Researcher: The target is an ALF repeat-containing protein from Streptomyces tauricus, and the site is a largely helical patch near the end of its sequence. The binder is a nanobody, numbered sequentially rather than by an antibody scheme.

Target: MPAPPSAAASTTNSTATLDDDEDELNDLRVAIAQLISLPQAGSEVEEKGRAALHGTVEDMRAFLDTGYRLAQAQDDRVALAQLHSKPDTSPELKEAVRAILRTSDPEEMRWFLEVGQYEVDQ

Starting binder: QVQLVESGGGSVQAGGSLRLSCAASGSTDSLRVMGWFRQAPGKEREGVAALFTRSGLKYYADSVKGRFTVSLDNAKNTVYLQMNSLKPEDTALYYCAATTRAWGFSLKETPDYYWGQGTQVTVSA

Modeller: The site mixes acidic and hydrophobic residues, which the binder meets mainly with CDR2 and CDR3. All structures and outcomes here are computed, not measured.

Researcher: What does p.Arg32Tyr/p.Ala102Arg do?

Modeller: In the binder, CDR1's Arg32 forms salt bridges with target Asp105 and Glu107. CDR3's Ala102 rests against target Glu107 and Glu108, its backbone hydrogen-bonding to Glu107. The design ranks far worse, with no reliable pose, so the start stays. Lost salt bridges or crowding at position 102 could be responsible.

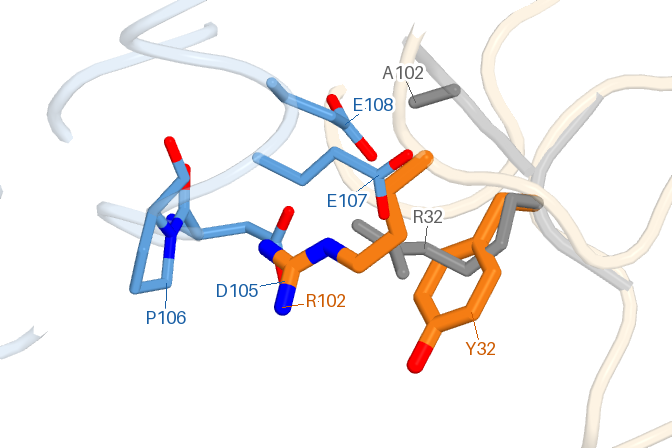
Mutations p.Arg32Tyr/p.Ala102Arg on the earlier pose near target Asp105, Glu107 and Glu108, with old side chains gray, new ones orange and target residues blue. These views use one predicted model apiece and draw its polar contacts as dashes; a bond that most other predictions lack is treated as absent in the text.

Researcher: And p.Ala102His/p.Gly104Leu?

Modeller: Binder Ala102 sits against those same glutamates, while Gly104 grazes target Trp111. This pair scores far below the start and cannot be placed confidently. Both mutations enlarge small residues, so space may be limiting.

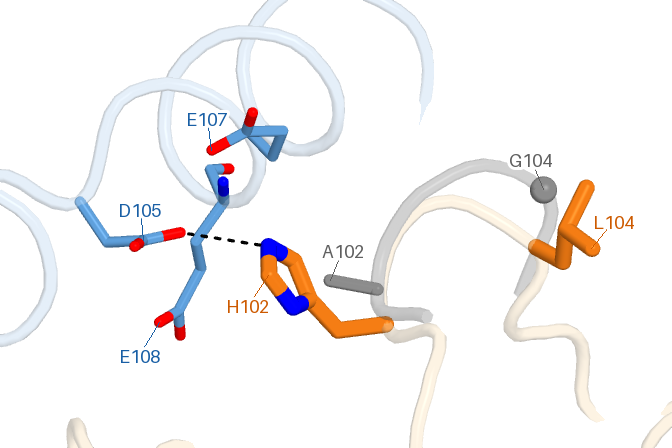
Mutations p.Ala102His/p.Gly104Leu near target Asp105, Glu107 and Glu108.

Researcher: What about p.Arg32Lys/p.Trp103Tyr?

Modeller: Binder Arg32 bridges the two acids. CDR3's Trp103 lies against target Glu107, Arg110, Trp111 and Glu114, with a backbone hydrogen bond to Glu107. The pair is predicted to boost binding and becomes the best design so far. Lys32 keeps both salt bridges, and Tyr103 keeps the packing but hydrogen-bonds to Glu114 instead. Binder Ser55 also reaches target Ala99. The new bond may help, though this design cannot separate the mutations.

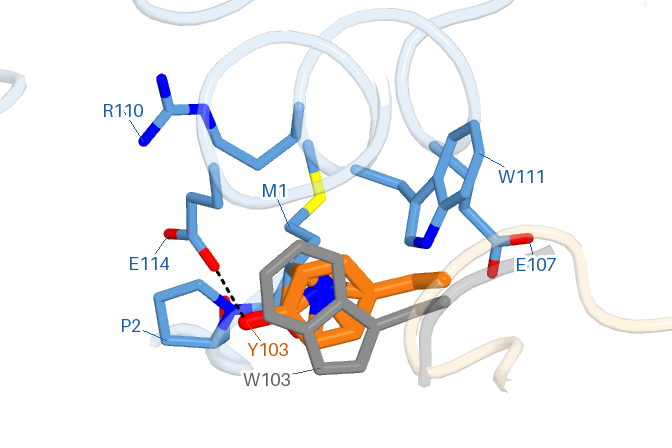
Mutation p.Trp103Tyr near target Glu107, Arg110, Trp111 and Glu114.

Researcher: What happens with p.Tyr103Trp alone?

Modeller: This removes the tyrosine bonded to target Glu114 while keeping binder Lys32. It ranks worse, so tyrosine stays. The tryptophan regains the backbone bond to target Glu107 and touches Met1 and Pro2, but leaves Trp111 and Glu114. In this setting, the smaller ring seems to fit better.

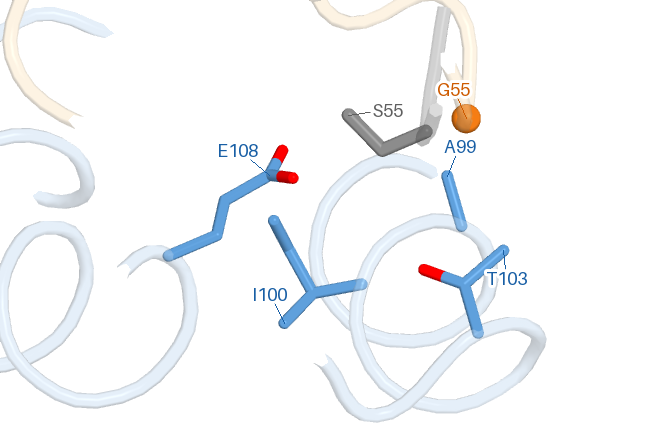
Mutation p.Ser55Gly on the earlier pose near target Ala99, Ile100 and Glu108.

Researcher: Before that reversal in the order of designs comes p.Ser55Gly/p.Phe105Met. How does it compare with the same Lys32 and Tyr103 binder?

Modeller: CDR2's Ser55 touches target Ala99 and Ile100 and hydrogen-bonds to Glu108. CDR3's Phe105 meets target Trp111 through packing and a backbone hydrogen bond. The pair is predicted to be very damaging, gives no dependable pose and is dropped. Losing either the hydroxyl or the aromatic ring might explain it. The p.Tyr103Trp reversal that follows it is therefore judged against an unchanged parent.

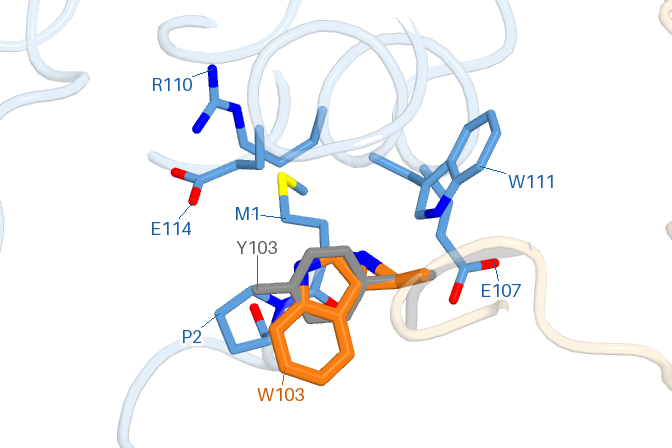
Mutation p.Tyr103Trp near target Met1, Pro2, Glu107, Arg110, Trp111 and Glu114.

Researcher: What does p.Ser55Met do by itself?

Modeller: It replaces the serine tucked against target Ala99, Ile100 and Glu108. Predicted binding diminishes sharply, and the pose is uncertain. Methionine is longer and lacks the hydroxyl, suggesting that this spot suits a small polar side chain.

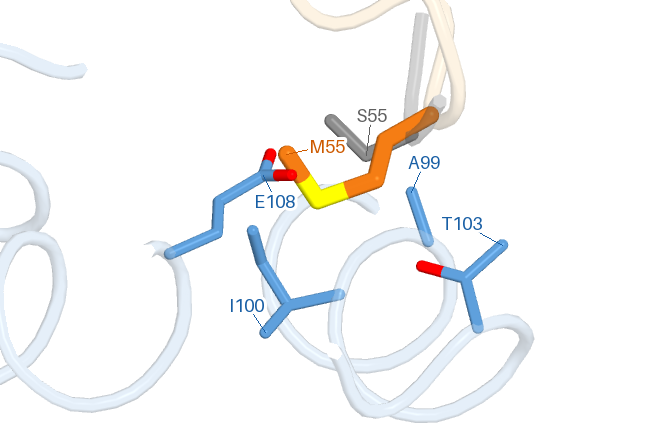
Mutation p.Ser55Met on the earlier pose near target Ala99, Ile100 and Glu108.

Researcher: And p.Phe52Leu/p.Ser55Leu?

Modeller: CDR2's Phe52 lies against target Trp111 and Glu108, the acid that binder Ser55 bonds to. The design ranks far worse, without a trustworthy pose. That fits a need for the serine, although losing the ring may contribute.

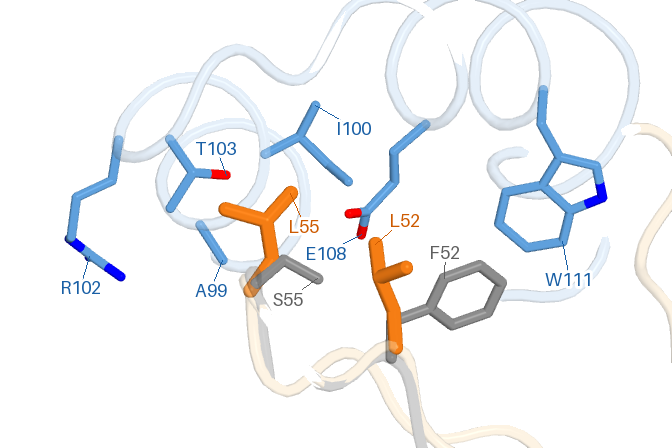
Mutations p.Phe52Leu/p.Ser55Leu on the earlier pose near target Ile100, Glu108 and Trp111.

Researcher: How does p.Leu57Thr/p.Tyr103Arg fare?

Modeller: CDR2's Leu57 covers target Ala96, Ile100 and Phe112, while binder Tyr103 lies along the helix bearing target Glu114. It scores below the best design so far. Thr57 hydrogen-bonds to target Glu108 but loses Phe112. Arg103 trades its packing for a salt bridge to target Glu114 and a backbone bond to Glu107. Binder Tyr59 gains target Phe112 but loses its bond to Gly116. The added polar contacts apparently fail to offset the losses.

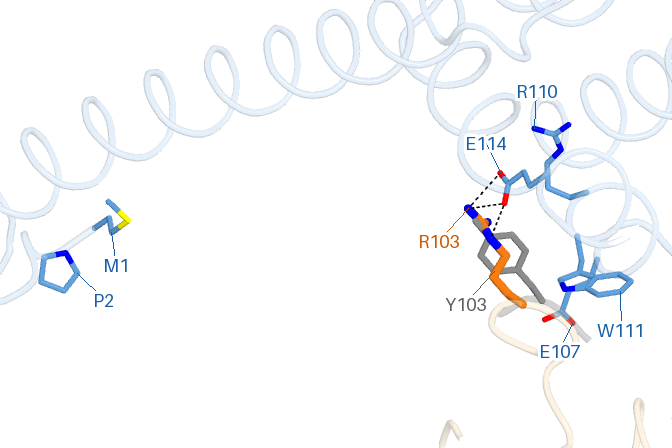
Mutation p.Tyr103Arg near target Glu107, Arg110, Trp111 and Glu114.

Researcher: What about p.Phe52Leu/p.Arg54Trp?

Modeller: Binder Phe52 contacts target Glu108 and Trp111, and its CDR2 neighbor Arg54 pairs with target Asp105. The design ranks far worse and has no convincing placement. Lost ring packing, lost charge or tryptophan's bulk could each matter.

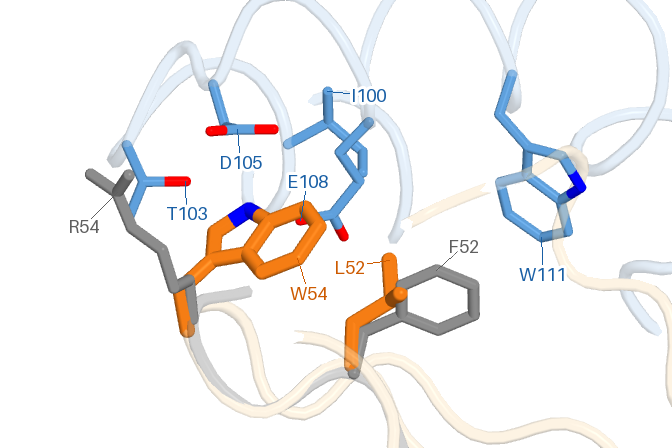
Mutations p.Phe52Leu/p.Arg54Trp on the earlier pose near target Asp105, Glu108 and Trp111.

Researcher: And p.Tyr59Glu/p.Gly104Val?

Modeller: CDR2's Tyr59 touches target Trp111, Gly116, Glu119 and Val120, hydrogen-bonding to the Gly116 backbone. Binder Gly104 only brushes that tryptophan. The pair is predicted to diminish binding greatly, leaving the pose unresolved. The acidic surface may repel glutamate, and valine may strain the loop.

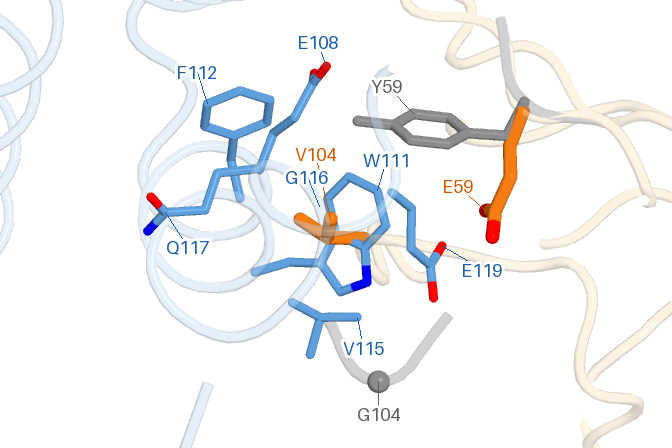
Mutations p.Tyr59Glu/p.Gly104Val on the earlier pose near target Trp111, Gly116 and Glu119.

Researcher: What comes of p.Lys32Asn/p.Tyr59Trp?

Modeller: Binder Lys32 pairs with target Asp105 and Glu107, and binder Tyr59 bonds to target Gly116. This scores far below the best design so far, with no reliable pose. Asparagine lacks the charge and tryptophan the hydroxyl, so either could be the cause.

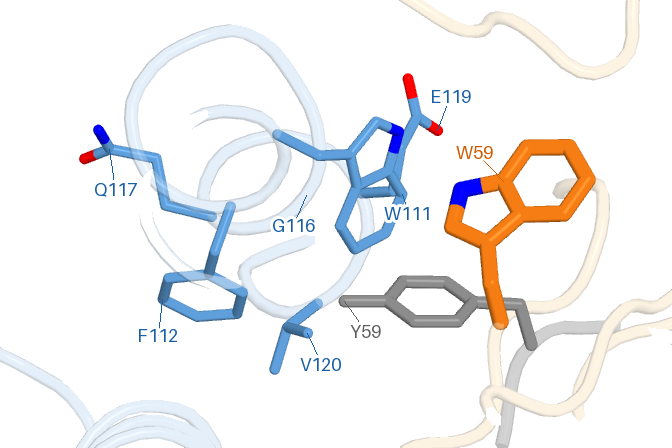
Mutation p.Tyr59Trp near target Trp111, Gly116, Glu119 and Val120.

Researcher: How about p.Tyr103Glu/p.Gly104Asp?

Modeller: Both original residues meet target Trp111, the glycine only faintly, and the tyrosine bonds to target Glu114. The pair is predicted to be damaging. Binder Glu103 sits against the like-charged target Glu107, and Asp104 finds no lasting contact. Repulsion and lost packing are plausible reasons.

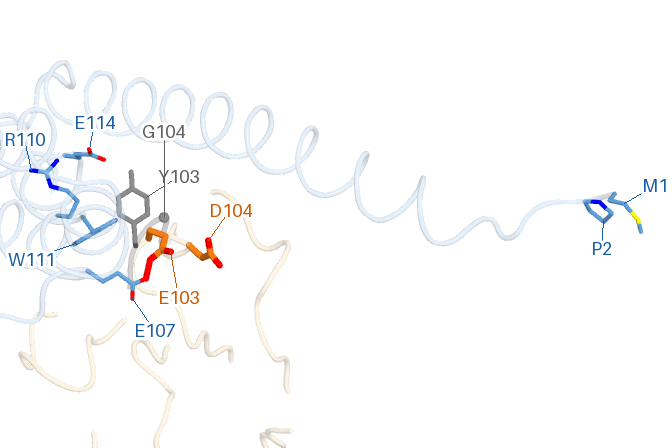
Mutations p.Tyr103Glu/p.Gly104Asp near target Glu107, Trp111 and Glu114.

Researcher: And p.Tyr59His/p.Phe105Tyr?

Modeller: Binder Tyr59 and Phe105 both lean on target Trp111. The design ranks worse. His59 keeps target Trp111 and Glu119 but loses Gly116 and Val120. Tyr105 keeps its packing without the backbone bond, and binder Tyr103 slips off target Trp111. Those losses probably outweigh binder Lys32's added packing against target Asp105.

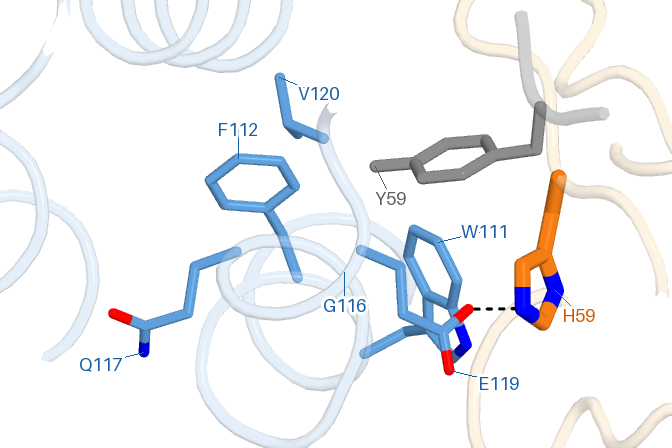
Mutation p.Tyr59His near target Trp111, Gly116, Glu119 and Val120.

Researcher: What does p.Phe105Arg do?

Modeller: It replaces the residue that packs against target Trp111 and bonds to it through its backbone. The mutation is predicted to be advantageous and is carried forward. Arg105 has no steady contact, but binder Leu107 now meets target Arg110 and Glu114, and binder Lys32 rests against target Asp105. Meanwhile, binder Leu57, Tyr59 and Ala102 lose contacts with target Phe112, Gly116 and Glu108, respectively. The contacts do not clearly explain the gain, though positive charge may suit this acidic site.

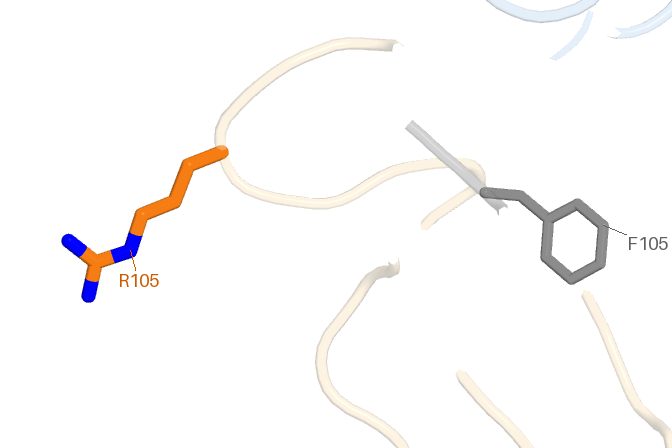
Mutation p.Phe105Arg, with the old binder laid onto the new pose and no target residue close enough to draw.

Researcher: What about p.Tyr59Trp/p.Leu107Tyr?

Modeller: Binder Tyr59 now touches target Trp111 and Glu119, and CDR3's Leu107 touches target Arg110 and Glu114. The design ranks far worse and cannot be placed confidently. Both designs containing Trp59 fare poorly, hinting at excess bulk, but neither isolates it.

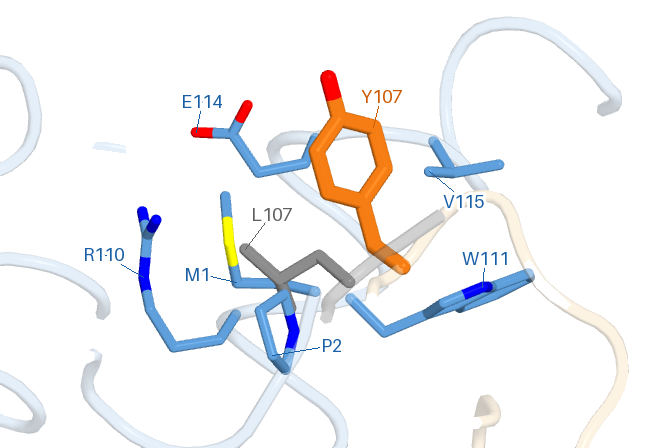
Mutation p.Leu107Tyr near target Arg110, Trp111 and Glu114.

Researcher: And p.Tyr103Gln/p.Ser106Pro?

Modeller: Here binder Tyr103 contacts target Glu107 and Trp111, while CDR3's Ser106 has no steady partner. The pair scores above the best design so far and is kept. Gln103 only skims target Trp111, but Pro106 settles against it and Glu119. Binder Leu57 regains target Phe112, and binder Tyr59 regains target Val120 and the Gly116 bond, while binder Lys32 and Leu107 lose their recent packing. Proline may stiffen the loop in a useful shape, though neither mutation is tested alone.

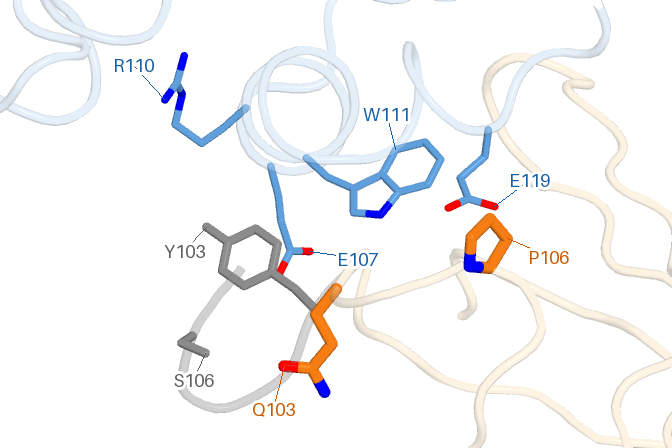
Mutations p.Tyr103Gln/p.Ser106Pro near target Glu107, Arg110, Trp111 and Glu119.

Researcher: Which design is best overall?

Modeller: The one carrying p.Arg32Lys/p.Trp103Gln/p.Phe105Arg/p.Ser106Pro ranks far better than the start. Its confidently predicted interface also has salt bridges from binder Arg105 to target Glu119 and from framework Lys65 to target Asp121.

Final binder: QVQLVESGGGSVQAGGSLRLSCAASGSTDSLKVMGWFRQAPGKEREGVAALFTRSGLKYYADSVKGRFTVSLDNAKNTVYLQMNSLKPEDTALYYCAATTRAQGRPLKETPDYYWGQGTQVTVSA

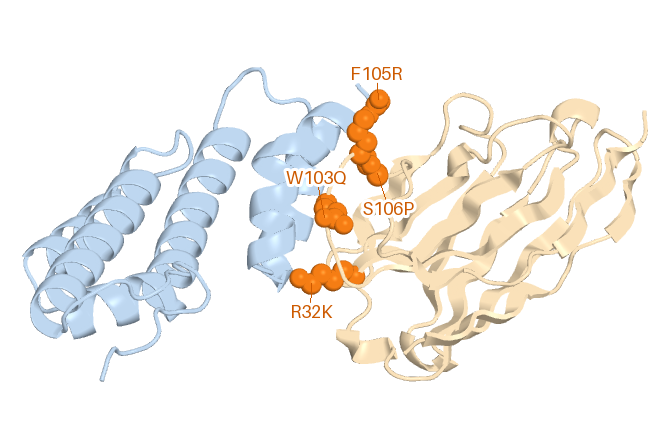
The final complex, with the target pale blue, the binder pale orange and side chains that differ from the start as orange spheres.

Researcher: What does this target want from a binder?

Modeller: The predictions favor positive side chains at binder positions 32, 54, 65, 101 and 105, facing target Asp105, Glu107, Glu119 and Asp121. They favor the rings of binder Phe52, Tyr59 and Pro106 around target Trp111, and hydrophobic Leu57 against target Ile100 and Phe112. Binder position 55 appears to need a small hydroxyl-bearing residue for target Glu108, while the preference at 103 seems to depend on the surrounding loop. They argue against enlarging binder Ser55 and, on evidence from paired mutations only, against bulk at 102 or 104, replacing Phe52 or Tyr59, and adding acids to the interface.